Variants of a minibinder against transcription elongation factor GreA

The target was transcription elongation factor GreA: MSDEVLLTQEGYDKLEAERDELVSVKRKEVSERLKEAISYGDLSENAEYDAAKNEQAELEERIHKLETMMRNAKIINENDVKGDKVNVGLKVSVKDEDTGETMEFVIVGSTEADPFAEPAKISNDSAVGAGLLGKKKGETAEIPVPDGILHYTVEEISKL

The starting binder was this 63-residue design: SLEERIERVRERLRRVRKSLRKYQGVWDPNGPKDVERVKRIIEELKRLVERIEKRLRELEAMQ

In silico complex, binder last:
């Protein structure tokens, strides 16, 4: 579906700040460590060189990931993320109306989904995530899935 | 009794179908590295549903 990363303005600003620090400061620091490691001579068995190269690789991977997330970011209005409606970044307690069971979910973007976490981190693109978005406390979502319909009532919405 | 056996199988079927729908609800085919694990669980539950349904039909035919 979409590669969009849903963020508040504050969330985007944090990504930007991290990316700026990695590019402006950390990249230079790692480069200086590589220069120092090379000065030790034998690179084939140089643990300091290996550690610096690994740090460089991790740094460049992190920068790429941050730039991709920022490029794909969709900014949601912080005034509209008030905690009275289910939205990305919020924890939701629901009741399964078919069983009486209560469950908790954290609504996240696809890249952060982990349905095995406690509480489960479910994607805004999943059937449950999409069905719960925009619901208020007391509202029931009817969530079609291939083998039936889920009936989840929002009981609580909270910040993490 | 046969009736009791049928009802136990129906209850098991209800529980397995519930579990199947739950995993279908949280599945995101574009999600991270656990996508294969959720898909596998869904497939296993579908196979289990089919086996239980067959057993139920056999028991009901004995009534």
């Amino acid at each position: 579906m979409s590669d969009e990363v849903l963020l508040t303005q504050e969330g985007y600003d944090k990504l930007e700040a991290e990316r700026d620090e990695l590019v402006s400061v950390k990249r230079k620091e790692v480069s200086e460590r590589l220069k120092e490691a090379i000065s030790y001579g034998d690179l084939s068995e140089n643990a300091e060189y290996d550690a610096a190269k690994n740090e460089q690789a991790e740094l460049e991977e992190r920068i790429h990931k941050l730039e991709t997330m920022m490029r794909n970011a969709k900014i949601i209005n912080e005034n509209d993320v008030k905690g009275d409606k289910v939205n990305v970044g919020l924890k939701v307690s629901v009741k399964d109306e078919d069983t009486g069971e209560t469950m908790e979910f954290v609504i996240v973007g696809s890249t952060e989904a982990d349905p095995f976490a406690e509480p489960a981190k479910i994607s805004n693109d999943s059937a449950v995530g999409a069905g719960l978005l925009g619901k208020k406390k007391g509202e029931t979502a009817e969530i079609p899935v291939p083998d039936g319909i889920l009936h989840y009532t929002v009981e609580e919405i909270s910040k993490l | 009794s046969l009736e009791e056996r049928i009802e136990r199988v129906r209850e098991r079927l209800r529980r397995v179908r519930k579990s199947l729908r739950k995993y279908q609800g949280v599945w995101d085919p574009n999600g991270p590295k656990d996508v294969e694990r959720v898909k596998r669980i869904i497939e296993e539950l579908k196979r289990l549903v089919e086996r239980i349904e067959k057993r139920l039909r056999e028991l009901e035919a004995m009534q």

All structures described here, and all gains, losses and neutral effects, were computed rather than measured.

1. When P32G was put into the starting binder, predicted affinity held about level. Pro32, in the loop between the binder's helices, had rested against the target's Ala113, whereas glycine made a backbone-to-backbone hydrogen bond with the target's Ser110. One contact apparently paid for the other, and the starting design remained the running best.

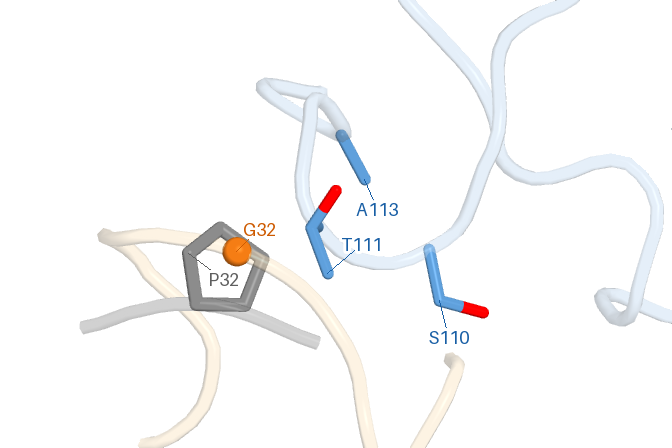
P32G, with the old side chain in gray, the new residue in orange, and the target's Ser110, Thr111 and Ala113 in blue. Only one of the repeated predictions is pictured each time, with dashes for its possible hydrogen bonds; only those that persist from model to model count as bonds in the text.

2. K22W seemed to enhance affinity in the model. Lys22, on the binder's first helix, had only grazed the target's Glu101, Met103, Leu150 and Tyr152. Tryptophan settled against the target's Met103, Phe105 and Ile122, nonpolar strand residues that probably suited a broad ring better than a flexible, charged chain. Nearby, the binder's Arg21 and Gly25 gained hydrogen bonds to the target's Asp147 and Ser126 respectively, although Arg21 lost contact with the target's Gly148. K22W was carried forward.

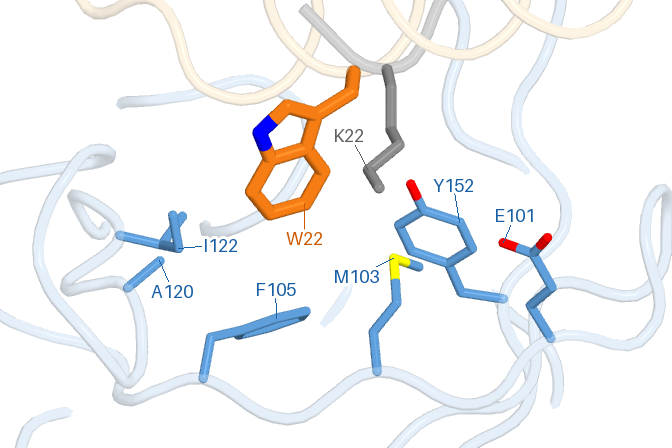
K22W among the target's Glu101, Met103, Phe105, Ile122 and Tyr152.

3. The complex bearing W27Y was predicted to be tighter than that of the running best. Tryptophan at this binder loop position had brushed the target's Ser126 and Ala127, and tyrosine brushed only Ser126. The binder's Arg21 recovered its contact with the target's Gly148, but these small differences did not really explain the gain. The mutation was kept.

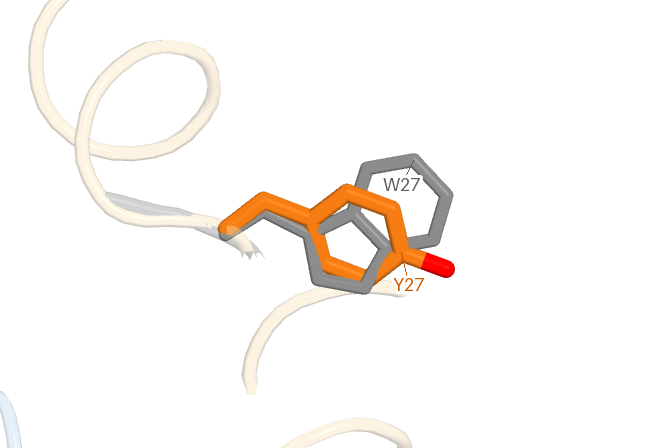
W27Y in the binder, with no target residue near enough to be drawn.

4. Introducing G25Y lowered predicted binding sharply, and the variant could not be placed on the target with confidence. Gly25, at the end of the binder's first helix, had hydrogen-bonded through its backbone to the target's Ser126 and to the main chain of Ala127 and Val128. So close an approach presumably left no room for an aromatic ring. The running best kept its glycine.

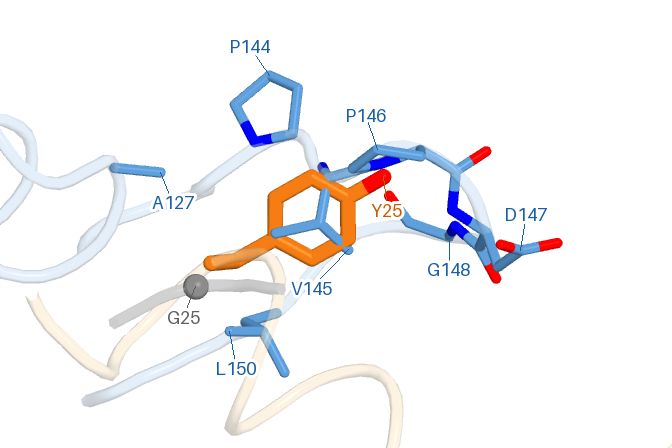
G25Y laid onto the earlier design's pose, near the target's Ala127, Val145, Pro146, Asp147 and Leu150.

5. The pairing of P32G and D34G was a predicted improvement on the running best. The binder's Gly32 again traded contact with the target's Ala113 for a backbone bond to Ser110. In the same binder loop, Asp34 had sat near the target's Asp114, and glycine removed that like-charge pairing while only skimming the target's Phe116. The binder's Lys33 gained a backbone bond to the target's Ala113 and contact with Asp114, and the binder's Val38 reached the target's Pro115. Since P32G alone had been neutral earlier, charge relief or a loop freed by both glycines seemed plausible causes. Both mutations were carried forward.

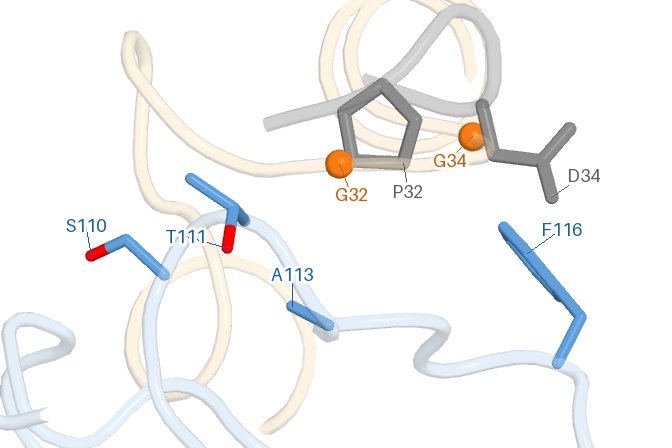
P32G and D34G, with the old binder laid onto the new pose beside the target's Ser110, Thr111, Ala113 and Phe116.

6. As a result of N30E and R37W, much of the computed affinity was lost. In the binder's loop, Asn30 had lightly touched the target's Ser110, and glutamate made similarly faint contact with Ser110 and Lys65. On the binder's second helix, residue 37 lay against the target's Phe116 whether it was arginine or tryptophan. The contacts did not account for so large a drop or single out either mutation, and neither was kept.

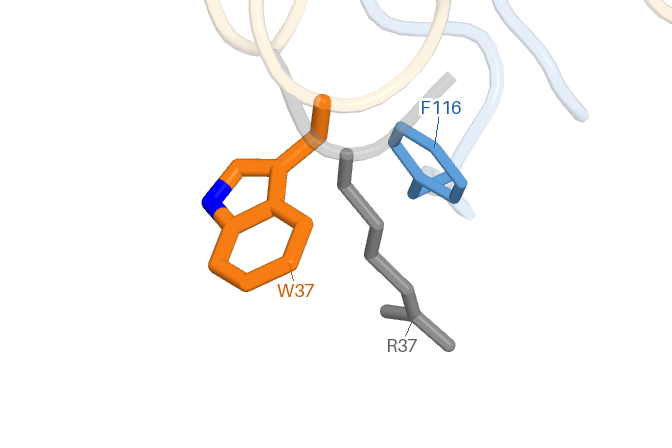
R37W beside the target's Phe116.

7. When V26S went into the binder, predicted affinity fell steeply, and no reliable bound arrangement emerged. The binder's Val26, at the tip of the first helix, had nestled among the target's Pro115, Ile122 and Val128. Serine was probably too small to fill that nonpolar site, and a hydroxyl is costly to bury without a partner. Valine stayed.

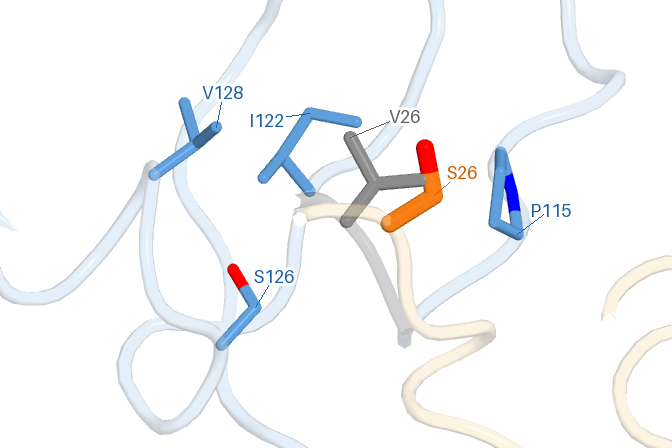
V26S superposed on the earlier design's pose, with the target's Pro115, Ile122, Ser126 and Val128.

8. W22L together with V38I seemed to diminish modelled affinity. The binder's Trp22 had by now spanned the target's Met103, Phe105, Ile122 and Tyr152, while leucine scarcely reached Met103, Leu150 and Tyr152. On the binder's second helix, Ile38 kept valine's contacts with the target's Pro115 and Phe116. The binder's Arg21 also lost its bond to the backbone of the target's Asp147. The missing aromatic packing was the likeliest cause, though the mutations were not tested separately. Both were dropped.

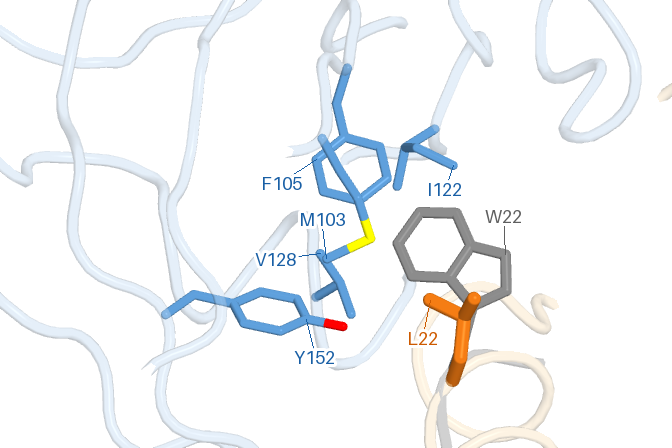
W22L with the target's Met103, Phe105, Ile122, Val128 and Tyr152.

9. The complex carrying Q24N and R37M was predicted to be looser than that of the running best. Gln24, on the binder's first helix, had lain along the target's Val145, Pro146 and Asp147, hydrogen-bonding to both the backbone and the side chain of Asp147. Asparagine, one methylene shorter, kept only the Pro146 contact and the side-chain bond. The binder's Met37 still met the target's Phe116, and the binder's Arg21 now bonded to that same aspartate through its own backbone. Shorter reach at position 24 may have mattered, but R37M could not be excluded. Neither was retained.

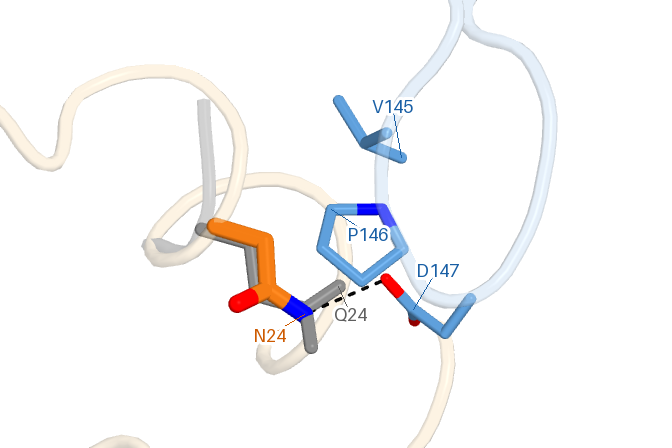
Q24N alongside the target's Val145, Pro146 and Asp147.

10. Introducing K33Q left predicted binding essentially intact. Lysine and glutamine at this binder loop position made the same backbone bond with the target's Ala113 and both leaned on Asp114. The lysine's positive charge therefore appeared to add little, despite the neighbouring acid. The running best was unchanged.

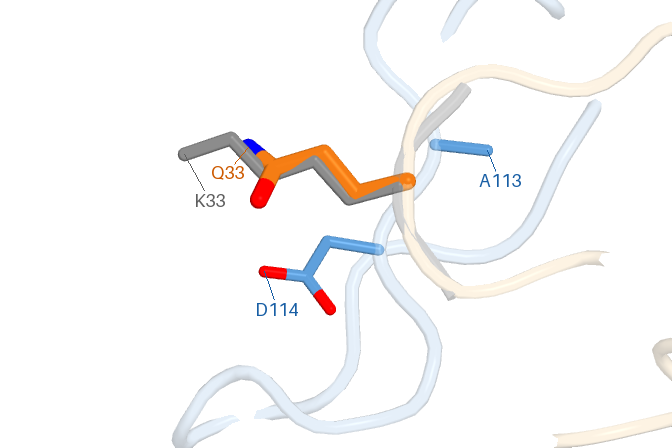
K33Q next to the target's Ala113 and Asp114.

11. The next variant, Q24E, showed no real predicted change from the running best. The binder's Glu24 preserved the packing along the target's Val145, Pro146 and Asp147, as well as the bond to the Asp147 backbone. It gave up the bond to that aspartate's side chain and brought a like charge close to it. Tolerance of both suggested that length and the backbone contact counted for more than charge here. Gln24 stayed.

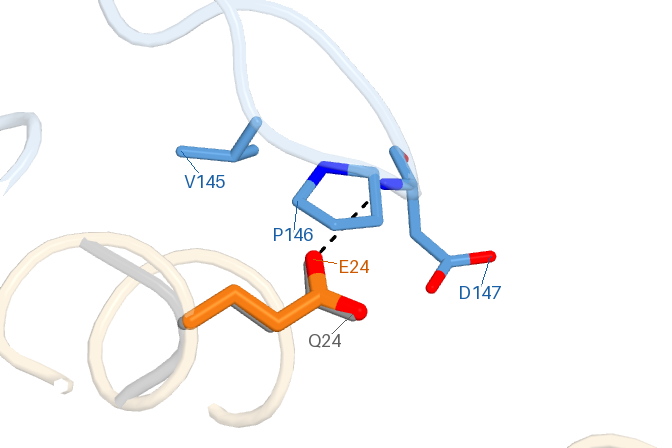
Q24E with the target's Val145, Pro146 and Asp147.

12. As a result of G25Y and R37T, predicted affinity dropped heavily, and the model found no convincing placement for the binder. Tyrosine at binder position 25 had done the same alone, so crowding near the target's Ser126, Ala127 and Val128 was probably explanation enough. Whether threonine could replace the binder's Arg37 against the target's Phe116 remained unknown. Both mutations were discarded.

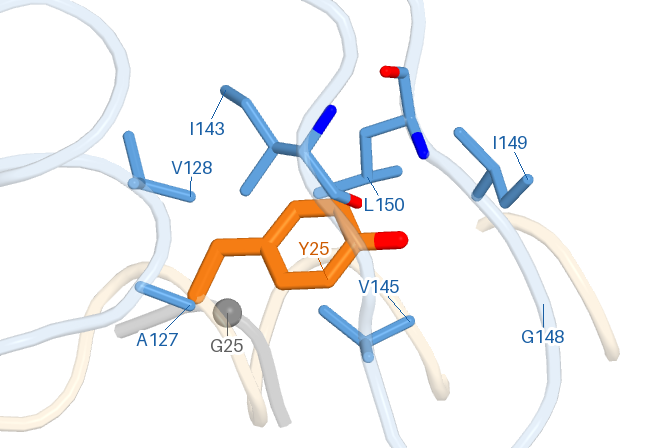
G25Y laid onto the earlier design's pose, among the target's Ala127, Val128, Ile143, Val145 and Leu150.

13. When D28L was put into the binder, computed affinity fell a long way. Asp28, in the binder's loop, had hydrogen-bonded to the target's Ser110 and Ser123 while sitting near the negative charge of Asp125. Leucine rested against Asp125 but could make neither bond. Elsewhere, the binder's Trp22 gained contact with the target's Val128, and the binder's Val38 lost the target's Pro115. The serine bonds apparently outweighed any repulsion between the acids, and Asp28 was retained.

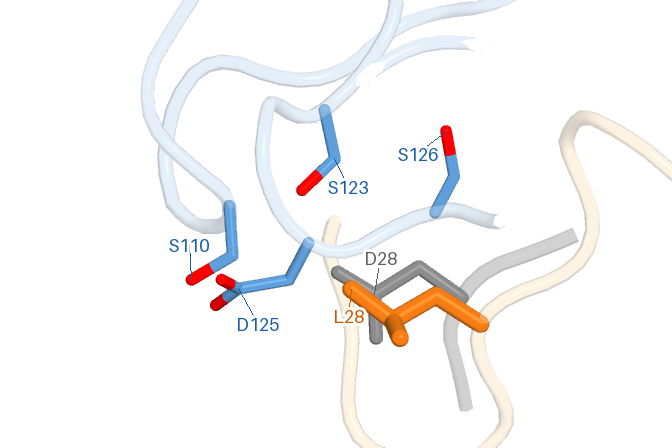
D28L near the target's Ser110, Ser123, Asp125 and Ser126.

14. R21Y with K39E seemed to enhance predicted affinity. On the binder's first helix, Tyr21 reproduced arginine's contacts with the target's Val145, Asp147, Gly148 and Leu150, including the bond to the Asp147 backbone. Binder position 39, on the second helix, had no lasting target contact before or after. The binder's Lys18 gained a salt bridge to the target's Asp96, while the binder's Val38 slipped off the target's Pro115. A rigid ring may have suited the largely nonpolar surface better, but the gain could not be assigned to either mutation. Both were carried forward.

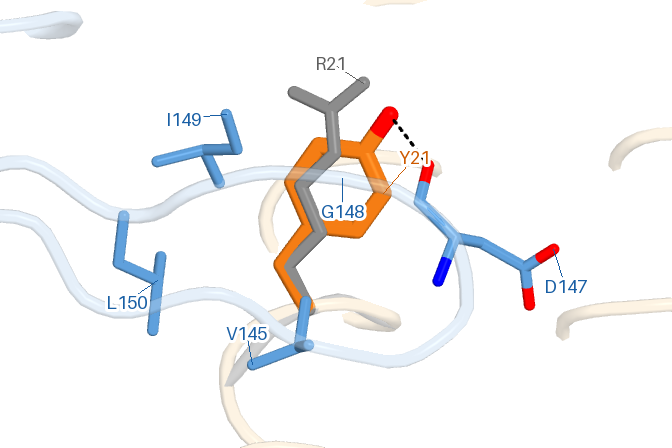
R21Y against the target's Val145, Asp147, Gly148, Ile149 and Leu150.

15. The complex bearing Y21F was predicted to be about as tight as that of the running best. The binder's Phe21 covered the same target residues as tyrosine but, lacking the hydroxyl, made no bond to the backbone of the target's Asp147. That bond thus looked dispensable, with ring packing probably doing most of the work. Tyr21 stayed.

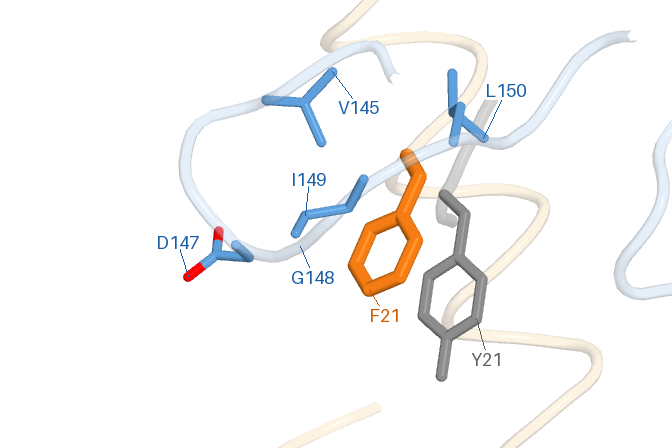
Y21F beside the target's Val145, Asp147, Gly148, Ile149 and Leu150.

16. Introducing Q24I greatly lowered predicted binding. The binder's Ile24 still touched the target's Val145 and Pro146 but lost the packing and both hydrogen bonds at Asp147. The binder's Leu20 and Tyr21 also parted from the target's Asp147 and Gly148 respectively, and the binder's Lys18 switched its salt bridge from the target's Asp96 to Glu101. Taken with the asparagine and glutamate variants, this suggested that position 24 needed a polar group long enough to reach the target's backbone. The mutation was not kept.

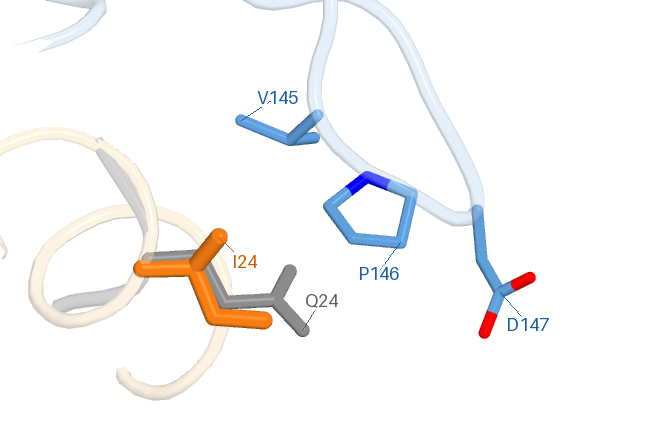
Q24I next to the target's Val145, Pro146 and Asp147.

17. The G32D variant amounted to no predicted change from the running best. The binder's Asp32 kept the backbone bond to the target's Ser110, added another to Ala113, and lay against Thr111 and Glu112. The added contacts brought no evident benefit, perhaps because placing a carboxylate beside this acidic stretch carried its own cost. Gly32 was retained.

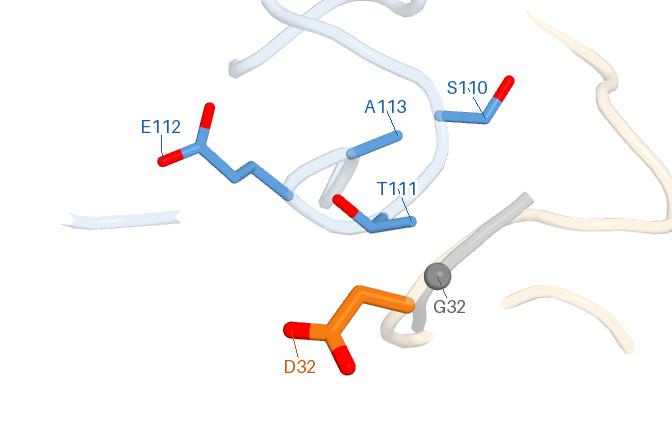
G32D with the target's Ser110, Thr111, Glu112 and Ala113.

The best design overall was variant 14, which carried R21Y, K22W, W27Y, P32G, D34G and K39E. Its interface was modelled with confidence, and it was predicted to bind far better than the start.

Its sequence was: SLEERIERVRERLRRVRKSLYWYQGVYDPNGGKGVERVERIIEELKRLVERIEKRLRELEAMQ

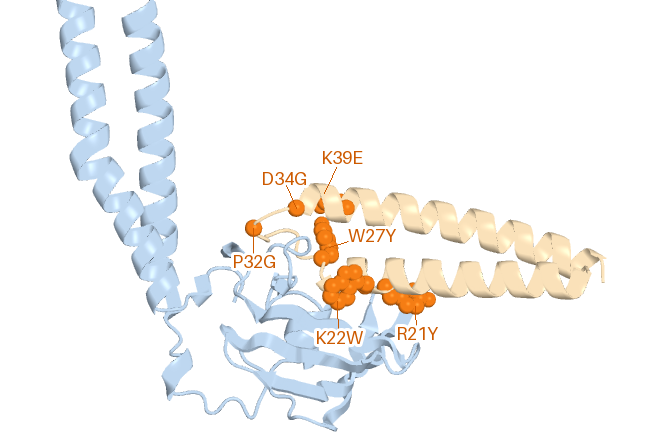
The whole final complex, with the target in pale blue, the binder in pale orange, and the side chains that differ from the start as orange spheres.

The predictions favored an interface carried by the end of the binder's first helix and the following loop. Binder position 22 did best with tryptophan across the target's Met103, Phe105, Ile122 and Tyr152, and position 21 accepted tyrosine or phenylalanine against the target's Val145 and Leu150. The binder also preferred glutamine or glutamate at 24 to reach the target's Asp147 backbone, glycine at 25 for close backbone pairing, nonpolar valine at 26, and aspartate at 28 to bridge the target's Ser110 and Ser123.

Binder positions 32 and 33 bonded through their backbones and tolerated other side chains, while glycines at both 32 and 34, which removed an acid near the target's Asp114, were favored as a pair. The binder's Tyr23, Arg37, Val38 and Ile41 gathered around the target's Phe116, though none was varied alone. The predictions argued most clearly against bulk at binder position 25, a small polar residue at 26, and branched nonpolar side chains in place of the hydrogen-bonding groups at 24 and 28.